Researcher: A phenylalanine near the start of the target's chain offers an aromatic ring to any binder at this site. The target is a DUF3793 family protein from Bacillota, possibly a single domain of it.

The target sequence is: MSQEVFELVQGMDLKSIETQIALQCAPLISGLKVSNLLIISAEDEALVRVILRRSGISFFRLLRTGEKVTFLLFRKNPLEAYLKQQEVEAMLAEAGYAELSLGNILSTFQKRYAHYMSAGGRFPHEMGLLLGYPAEDVRGFVENEGKNFLYSGYWKVYADVEEKRRLFQKFENAKETVIQLLSYGVGIQDILDIYKDENEPKQAAV

The starting design, a 79-residue minibinder, is: DDEFYKLLLKVFYGNFSPEEIAKKLISFFFKYPSLEKFQEVVKYFKEKGEDKVLEKLFDLAKLFLPDDYITTYYDAINS

Predicted structure:
Amino acid sequence: MSQEVFELVQGMDLKSIETQIALQCAPLISGLKVSNLLIISAEDEALVRVILRRSGISFFRLLRTGEKVTFLLFRKNPLEAYLKQQEVEAMLAEAGYAELSLGNILSTFQKRYAHYMSAGGRFPHEMGLLLGYPAEDVRGFVENEGKNFLYSGYWKVYADVEEKRRLFQKFENAKETVIQLLSYGVGIQDILDIYKDENEPKQAAV
Amino acid sequence: DDEFYKLLLKVFYGNFSPEEIAKKLISFFFKYPSLEKFQEVVKYFKEKGEDKVLEKLFDLAKLFLPDDYITTYYDAINS
Repeated sequence: MSQEVFELVQGMDLKSIETQIALQCAPLISGLKVSNLLIISAEDEALVRVILRRSGISFFRLLRTGEKVTFLLFRKNPLEAYLKQQEVEAMLAEAGYAELSLGNILSTFQKRYAHYMSAGGRFPHEMGLLLGYPAEDVRGFVENEGKNFLYSGYWKVYADVEEKRRLFQKFENAKETVIQLLSYGVGIQDILDIYKDENEPKQAAV
Repeated sequence: DDEFYKLLLKVFYGNFSPEEIAKKLISFFFKYPSLEKFQEVVKYFKEKGEDKVLEKLFDLAKLFLPDDYITTYYDAINS
């Protein structure tokens, strides 16, 4: 984000759930990513479910503690299509996923995520696939143990650096647009409706 | 490097609240990006048992910094 927008955000109510959703998930909201993590105060879980219920964005709880809840937010059909790509399925199978339906992938990942967060150990690298990262960058990350990346931003890049830099700039532009809409008093549900109408006017059911 | 160590001296020895420390760190890393130095900071506060600083730092990092800072945070916490 620009210095100007950084300063704007510092003056916002950062406890607001609308601000939290916008700042963490702008690339997903704008349709540029198929999924995002959302990490919020546990007391806001019910409100998040209400806000997202008719937005065209699906949500799956990965973990709830006494203080925080973590969701995977995603657009169901695009994420399913991505996860069915041959290389992505191969990487999931290599990571030990036996059944590759979206529901089974999410359930298996939920257990691994919760285990990593409570007990440490090996990071579940397949999270990058669930976040829709390019398969070549997830594979590069695994093969290099997170080292020797060519560029870093939303994820560590191992190939096609200039393409990813342009894509990350699109994510930043979307984030600035969503933040500016909030600053003008446009509510998060109206922002969700704007992007739903432009990107997926007849989105399938969650 | 000199700006980083000056910042560390201020936050380690100053009378700042956890929230003030987190804001200073986020402003620094926004201006001077470094996953390696961010990891060092998280490990330090973990070793000191400064859980409130860590909580506030995470809460701001997920909003202001690129997503790789969050994975770096978890690596430092779970190392």

How is each replacement judged?

Modeller: Nothing is measured in a lab: the structures and the verdicts are both computer predictions. Each mutant is compared with the incumbent, the best design so far.

Researcher: What does Lys31Ile do in the binder's second helix?

Modeller: It is predicted to be tolerated, and the incumbent stays. Neither side chain keeps a lasting contact with the target, which probably explains why exchanging a charge for a hydrocarbon matters so little.

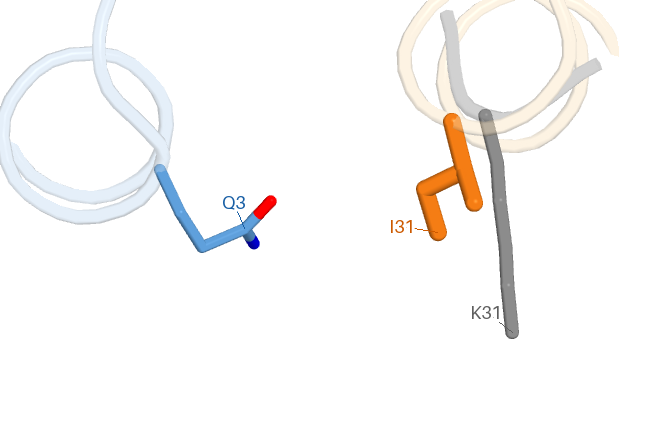
Lys31Ile is shown with target Gln3, with the old side chain gray, the new one orange and target residues blue. These views use one predicted model apiece and draw its polar contacts as dashes; the description keeps to bonds found in a majority of the models.

Researcher: And Ser27Gln, one turn earlier?

Modeller: Computed binding is essentially unchanged, so serine stays. It only grazes target Phe6 and Gln10, whereas the longer glutamine rests against Phe6. That added contact brings no evident benefit.

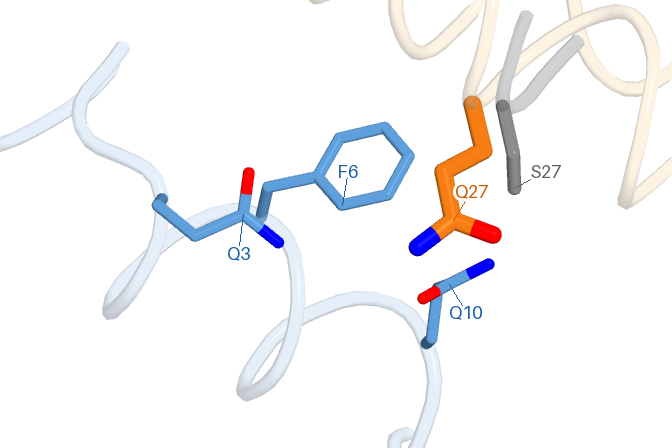
Ser27Gln is shown with target Gln3, Phe6 and Gln10.

Researcher: How does Lys62Glu fare in the fourth helix?

Modeller: It is a large predicted loss and is dropped. The lysine hydrogen-bonds to target Gln20 and the backbone of Ile39, lies against Gln24, and sits near the like charge of target Lys68. With glutamate, the binder cannot be placed reliably. One might expect that nearby positive charge to welcome an acid. Perhaps a shorter side chain leaves its carboxylate poorly solvated, but there are no dependable new contacts to confirm it.

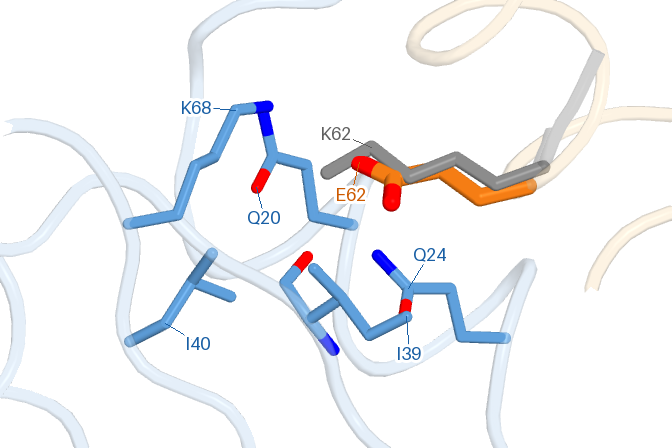
Lys62Glu is shown with target Gln20, Gln24, Ile39 and Lys68.

Researcher: What about its neighbour, with Leu63Phe?

Modeller: This mutant is far less likely to bind, by the model, and leucine stays. The leucine nestles among target Leu14, Gln20 and Leu23, while phenylalanine yields no trustworthy arrangement of the complex. Both are hydrophobic, so the likely difficulty is fitting a larger, rigid ring into that space.

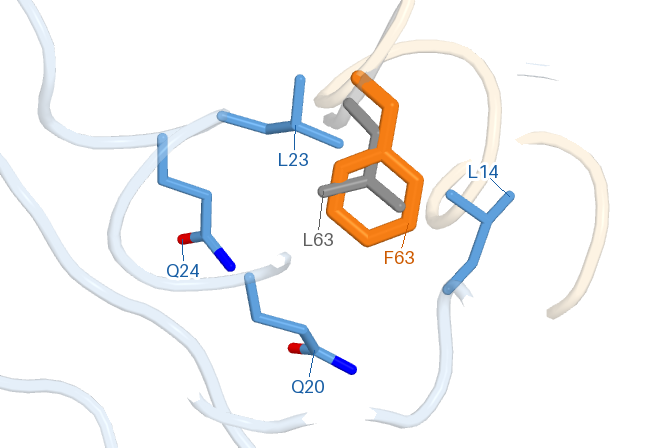
Leu63Phe is shown with target Leu14, Gln20, Leu23 and Gln24.

Researcher: What comes of Phe30Tyr, in the second helix?

Modeller: It underperforms in silico and is set aside. Phenylalanine lies against target Met1, Gln3 and Phe6. Tyrosine keeps Met1 and Phe6 and adds a hydrogen bond to the Met1 backbone, but loses Gln3, and binder Phe64 loses touch with target Gln10. Accommodating the hydroxyl may disturb more packing than the new bond repays.

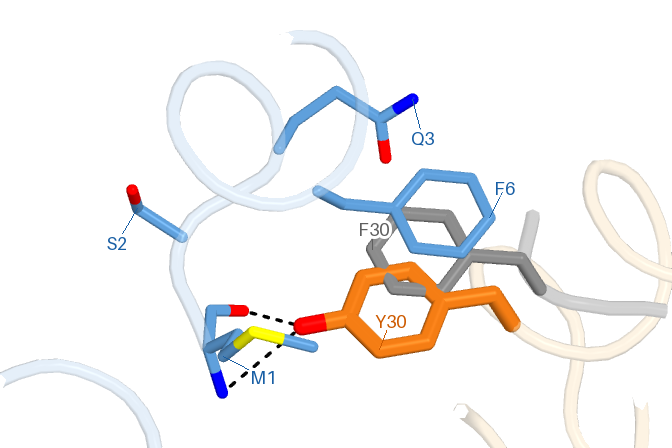
Phe30Tyr is shown with target Met1, Ser2, Gln3 and Phe6.

Researcher: And Asp68Asn, in the fifth helix?

Modeller: Computed binding goes down, so aspartate stays. It hydrogen-bonds to target Ser152, leans on Trp155 and forms a salt bridge with Lys156. Asparagine keeps the Ser152 bond and makes one to the backbone of target Gly153, but gives up Trp155 and the salt bridge. Binder Pro66 also comes away from Gly153. Since the two side chains are similar in size, the missing charge is the likely cause.

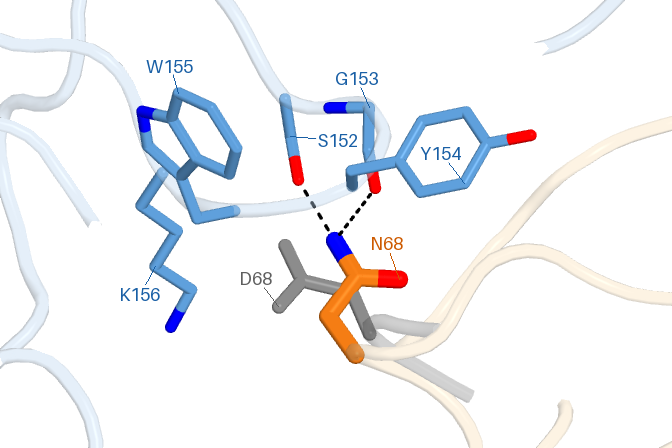
Asp68Asn is shown with target Ser152, Gly153, Trp155 and Lys156.

Researcher: Further along that helix, what does Tyr74Lys do?

Modeller: It is predicted to be severely damaging and is not kept. Tyrosine rests on target Met117. Lysine still reaches Met117 and adds a hydrogen bond to target Tyr113, but packing is lost between binder Phe64 and target Met1, and between binder Asn78 and target Tyr116. Aromatic rings pair well with methionine, and a flexible, charged chain may seat this helix less securely.

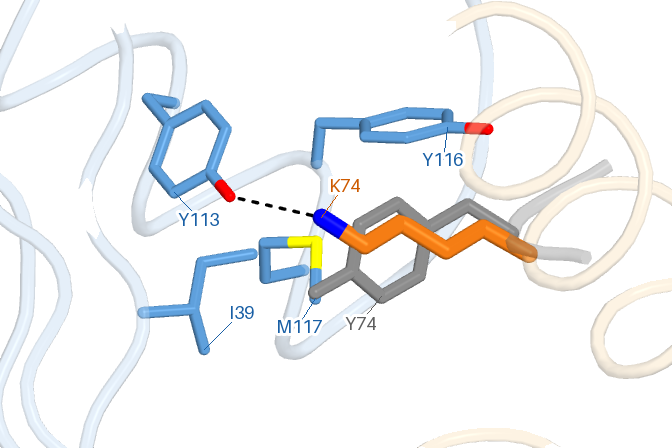
Tyr74Lys is shown with target Ile39, Tyr113, Tyr116 and Met117.

Researcher: Back at binder position 68, how does Asp68Glu compare?

Modeller: It performs about as well as the incumbent in silico, without displacing it. Glutamate lies against target Lys156, but lacks aspartate's salt bridge to it, the Ser152 hydrogen bond and the Trp155 contact. Taken with asparagine, this suggests that a negative charge near Lys156 matters more than the exact bonds.

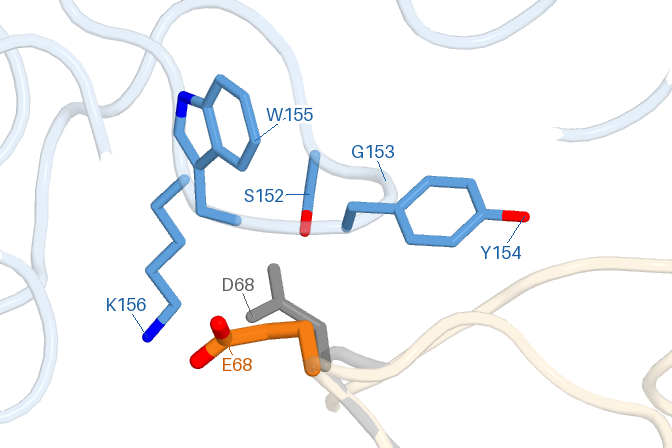
Asp68Glu is shown with the target loop from Ser152 to Lys156.

Researcher: What happens with Phe64His, in the fourth helix?

Modeller: Computed binding goes down sharply, and phenylalanine stays. Its ring is surrounded by target Met1, Phe6, Val9, Gln10 and Leu14, of which histidine retains only Phe6 and Val9. The smaller, more polar ring probably covers this largely hydrophobic patch poorly.

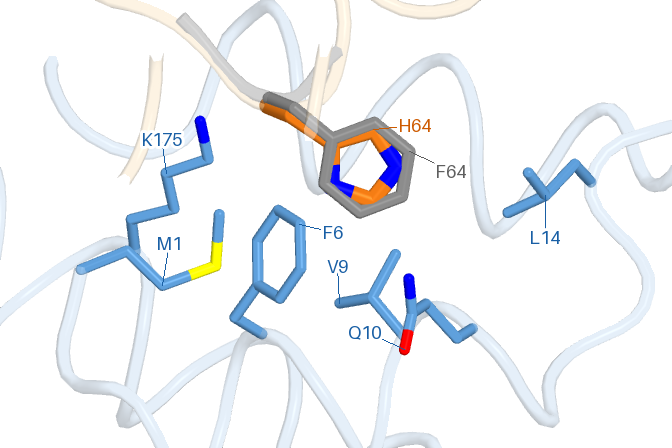
Phe64His is shown with target Met1, Phe6, Val9, Gln10 and Leu14.

Researcher: And Leu63Ile?

Modeller: That is a predicted loss, so the incumbent stands. Isoleucine keeps leucine's contacts with target Leu14 and Leu23 but loses Gln20, while its backbone gains a hydrogen bond to target Lys175. Binder Lys62 also loses its bond to target Gln20, and binder Asp68 its salt bridge to target Lys156. Moving the branch closer to the backbone seems enough to shift the fit elsewhere.

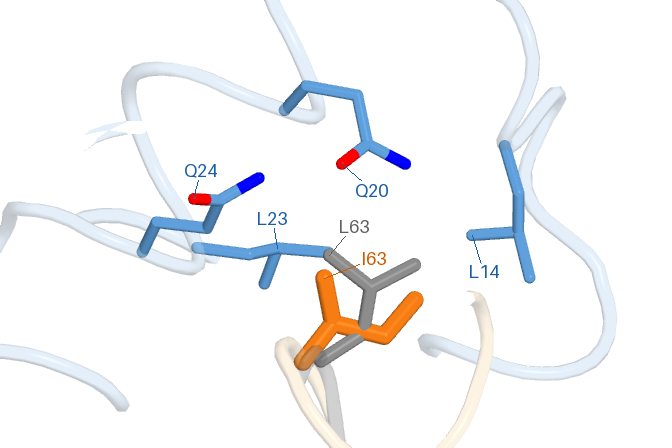
Leu63Ile is shown with target Leu14, Gln20, Leu23 and Gln24.

Researcher: How does Lys62Leu fare?

Modeller: It outperforms the incumbent in silico and takes its place, so Leu62 is carried forward. Leucine gives up lysine's hydrogen bonds to target Gln20 and the Ile39 backbone, keeps the Gln24 contact and settles against Ile39. It also removes a positive charge from beside target Lys68. Nonpolar packing and reduced repulsion may both contribute, though the glutamate result suggests that relieving repulsion is not sufficient.

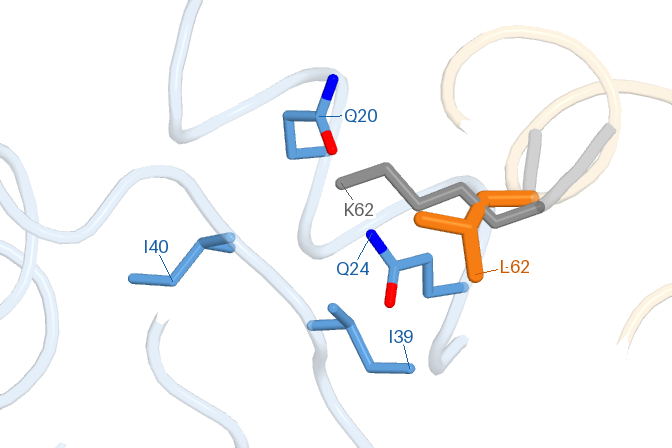
Lys62Leu is shown with target Gln20, Gln24, Ile39 and Ile40.

Researcher: On that background, what does Ser27Lys do?

Modeller: There is no appreciable predicted gain or loss, and serine is retained. Serine brushes target Phe6 and Gln10, and lysine only skims Phe6. As with glutamine, the position appears too peripheral to matter much.

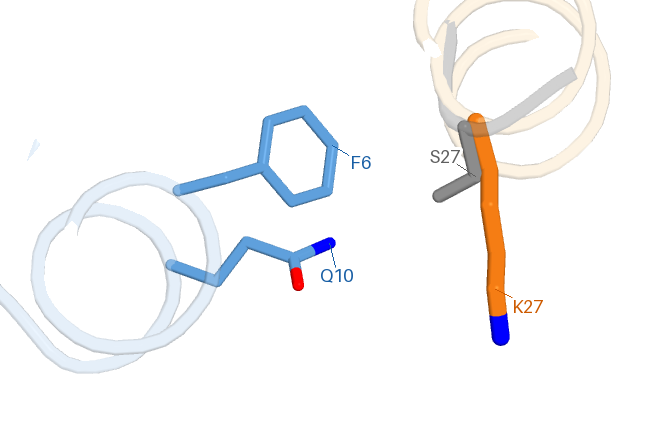
Ser27Lys is shown with target Phe6 and Gln10.

Researcher: What about Asp68Gly?

Modeller: By the model, this mutant is less likely to bind, and it is dropped. Glycine preserves the incumbent's backbone-to-backbone hydrogen bond with target Gly153, but loses the side-chain interactions with Ser152, Trp155 and Lys156. Elsewhere, binder Pro66 now meets target Tyr154 and the backbone of binder Tyr74 bonds to target Tyr116, while binder Phe64 leaves target Met1. The result again fits a need for negative charge, and glycine may also loosen the helix.

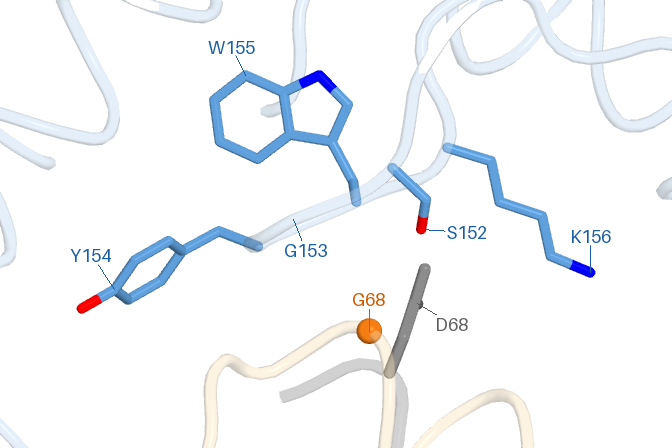
Asp68Gly is shown with target Ser152, Gly153, Tyr154, Trp155 and Lys156.

Researcher: And Leu63Arg?

Modeller: It underperforms badly in silico, leaving the incumbent in place. Leucine's fit against target Leu14, Gln20 and Leu23 gives way to a complex too uncertain to read contacts from. A long, charged side chain is presumably hard to bury against those target leucines.

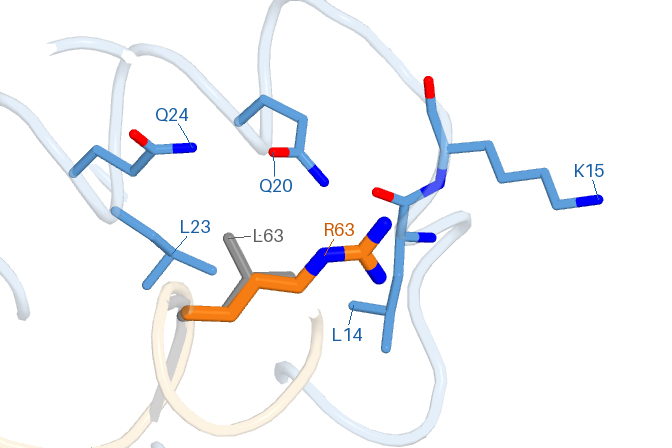
Leu63Arg, laid onto the earlier design's pose, is shown with target Leu14, Lys15, Gln20, Leu23 and Gln24.

Researcher: What does Leu35Val do in the third helix?

Modeller: It brings a predicted gain and becomes the incumbent. Leucine hardly reaches target Ser152, whereas valine sits against both Phe149 and Ser152. New packing also appears between binder Pro66 and target Tyr154, binder Asp68 and target Lys156, and binder Thr71 and target Phe123. The smaller side chain may let the binder settle closer to these target loops.

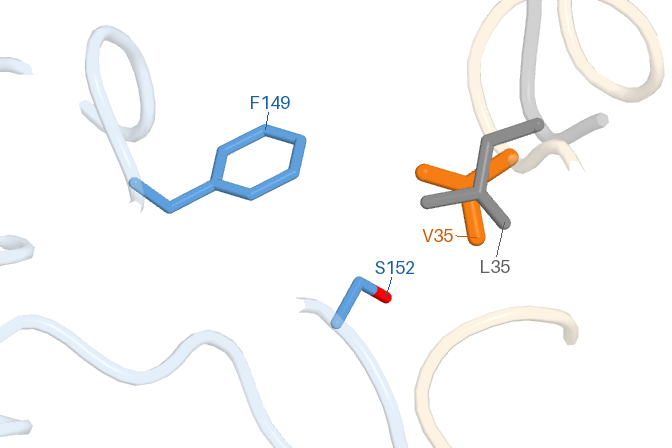
Leu35Val is shown with target Phe149 and Ser152.

Researcher: Which design comes out best overall?

Modeller: Lys62Leu+Leu35Val, which outperforms the starting design in silico and has a confidently predicted interface.

Its sequence is: DDEFYKLLLKVFYGNFSPEEIAKKLISFFFKYPSVEKFQEVVKYFKEKGEDKVLEKLFDLALLFLPDDYITTYYDAINS

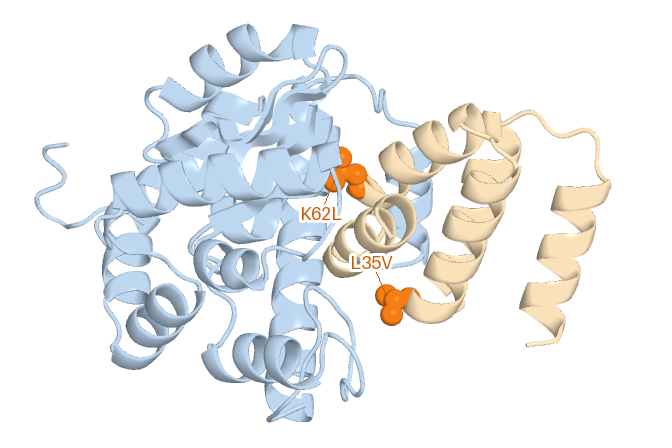
The whole final complex is shown with the target pale blue, the binder pale orange and the side chains of Lys62Leu+Leu35Val as orange spheres.

Researcher: What does this target want from a binder, then?

Modeller: The predictions favor closely fitted hydrophobic side chains against the start of the target's chain: phenylalanines at binder positions 30 and 64 around target Phe6, and leucine at 63 against target Leu14 and Leu23. They also favor leucine at binder position 62 beside target Ile39, and tyrosine at 74 on target Met117. Facing the target loop from Phe149 to Lys156, they prefer a compact valine at binder position 35 and an acid, either aspartate or glutamate, at 68. Binder positions 27 and 31 are indifferent to the replacements tried.

The largest predicted losses warn against giving the binder glutamate at 62, phenylalanine or arginine at 63, histidine at 64 or lysine at 74. Tyrosine at 30, isoleucine at 63 and removal of the charge at 68 are also disfavored. Several of these mutants gain a hydrogen bond and still lose computed binding, so the predictions favor preserving shape and charge matching over adding polar contacts.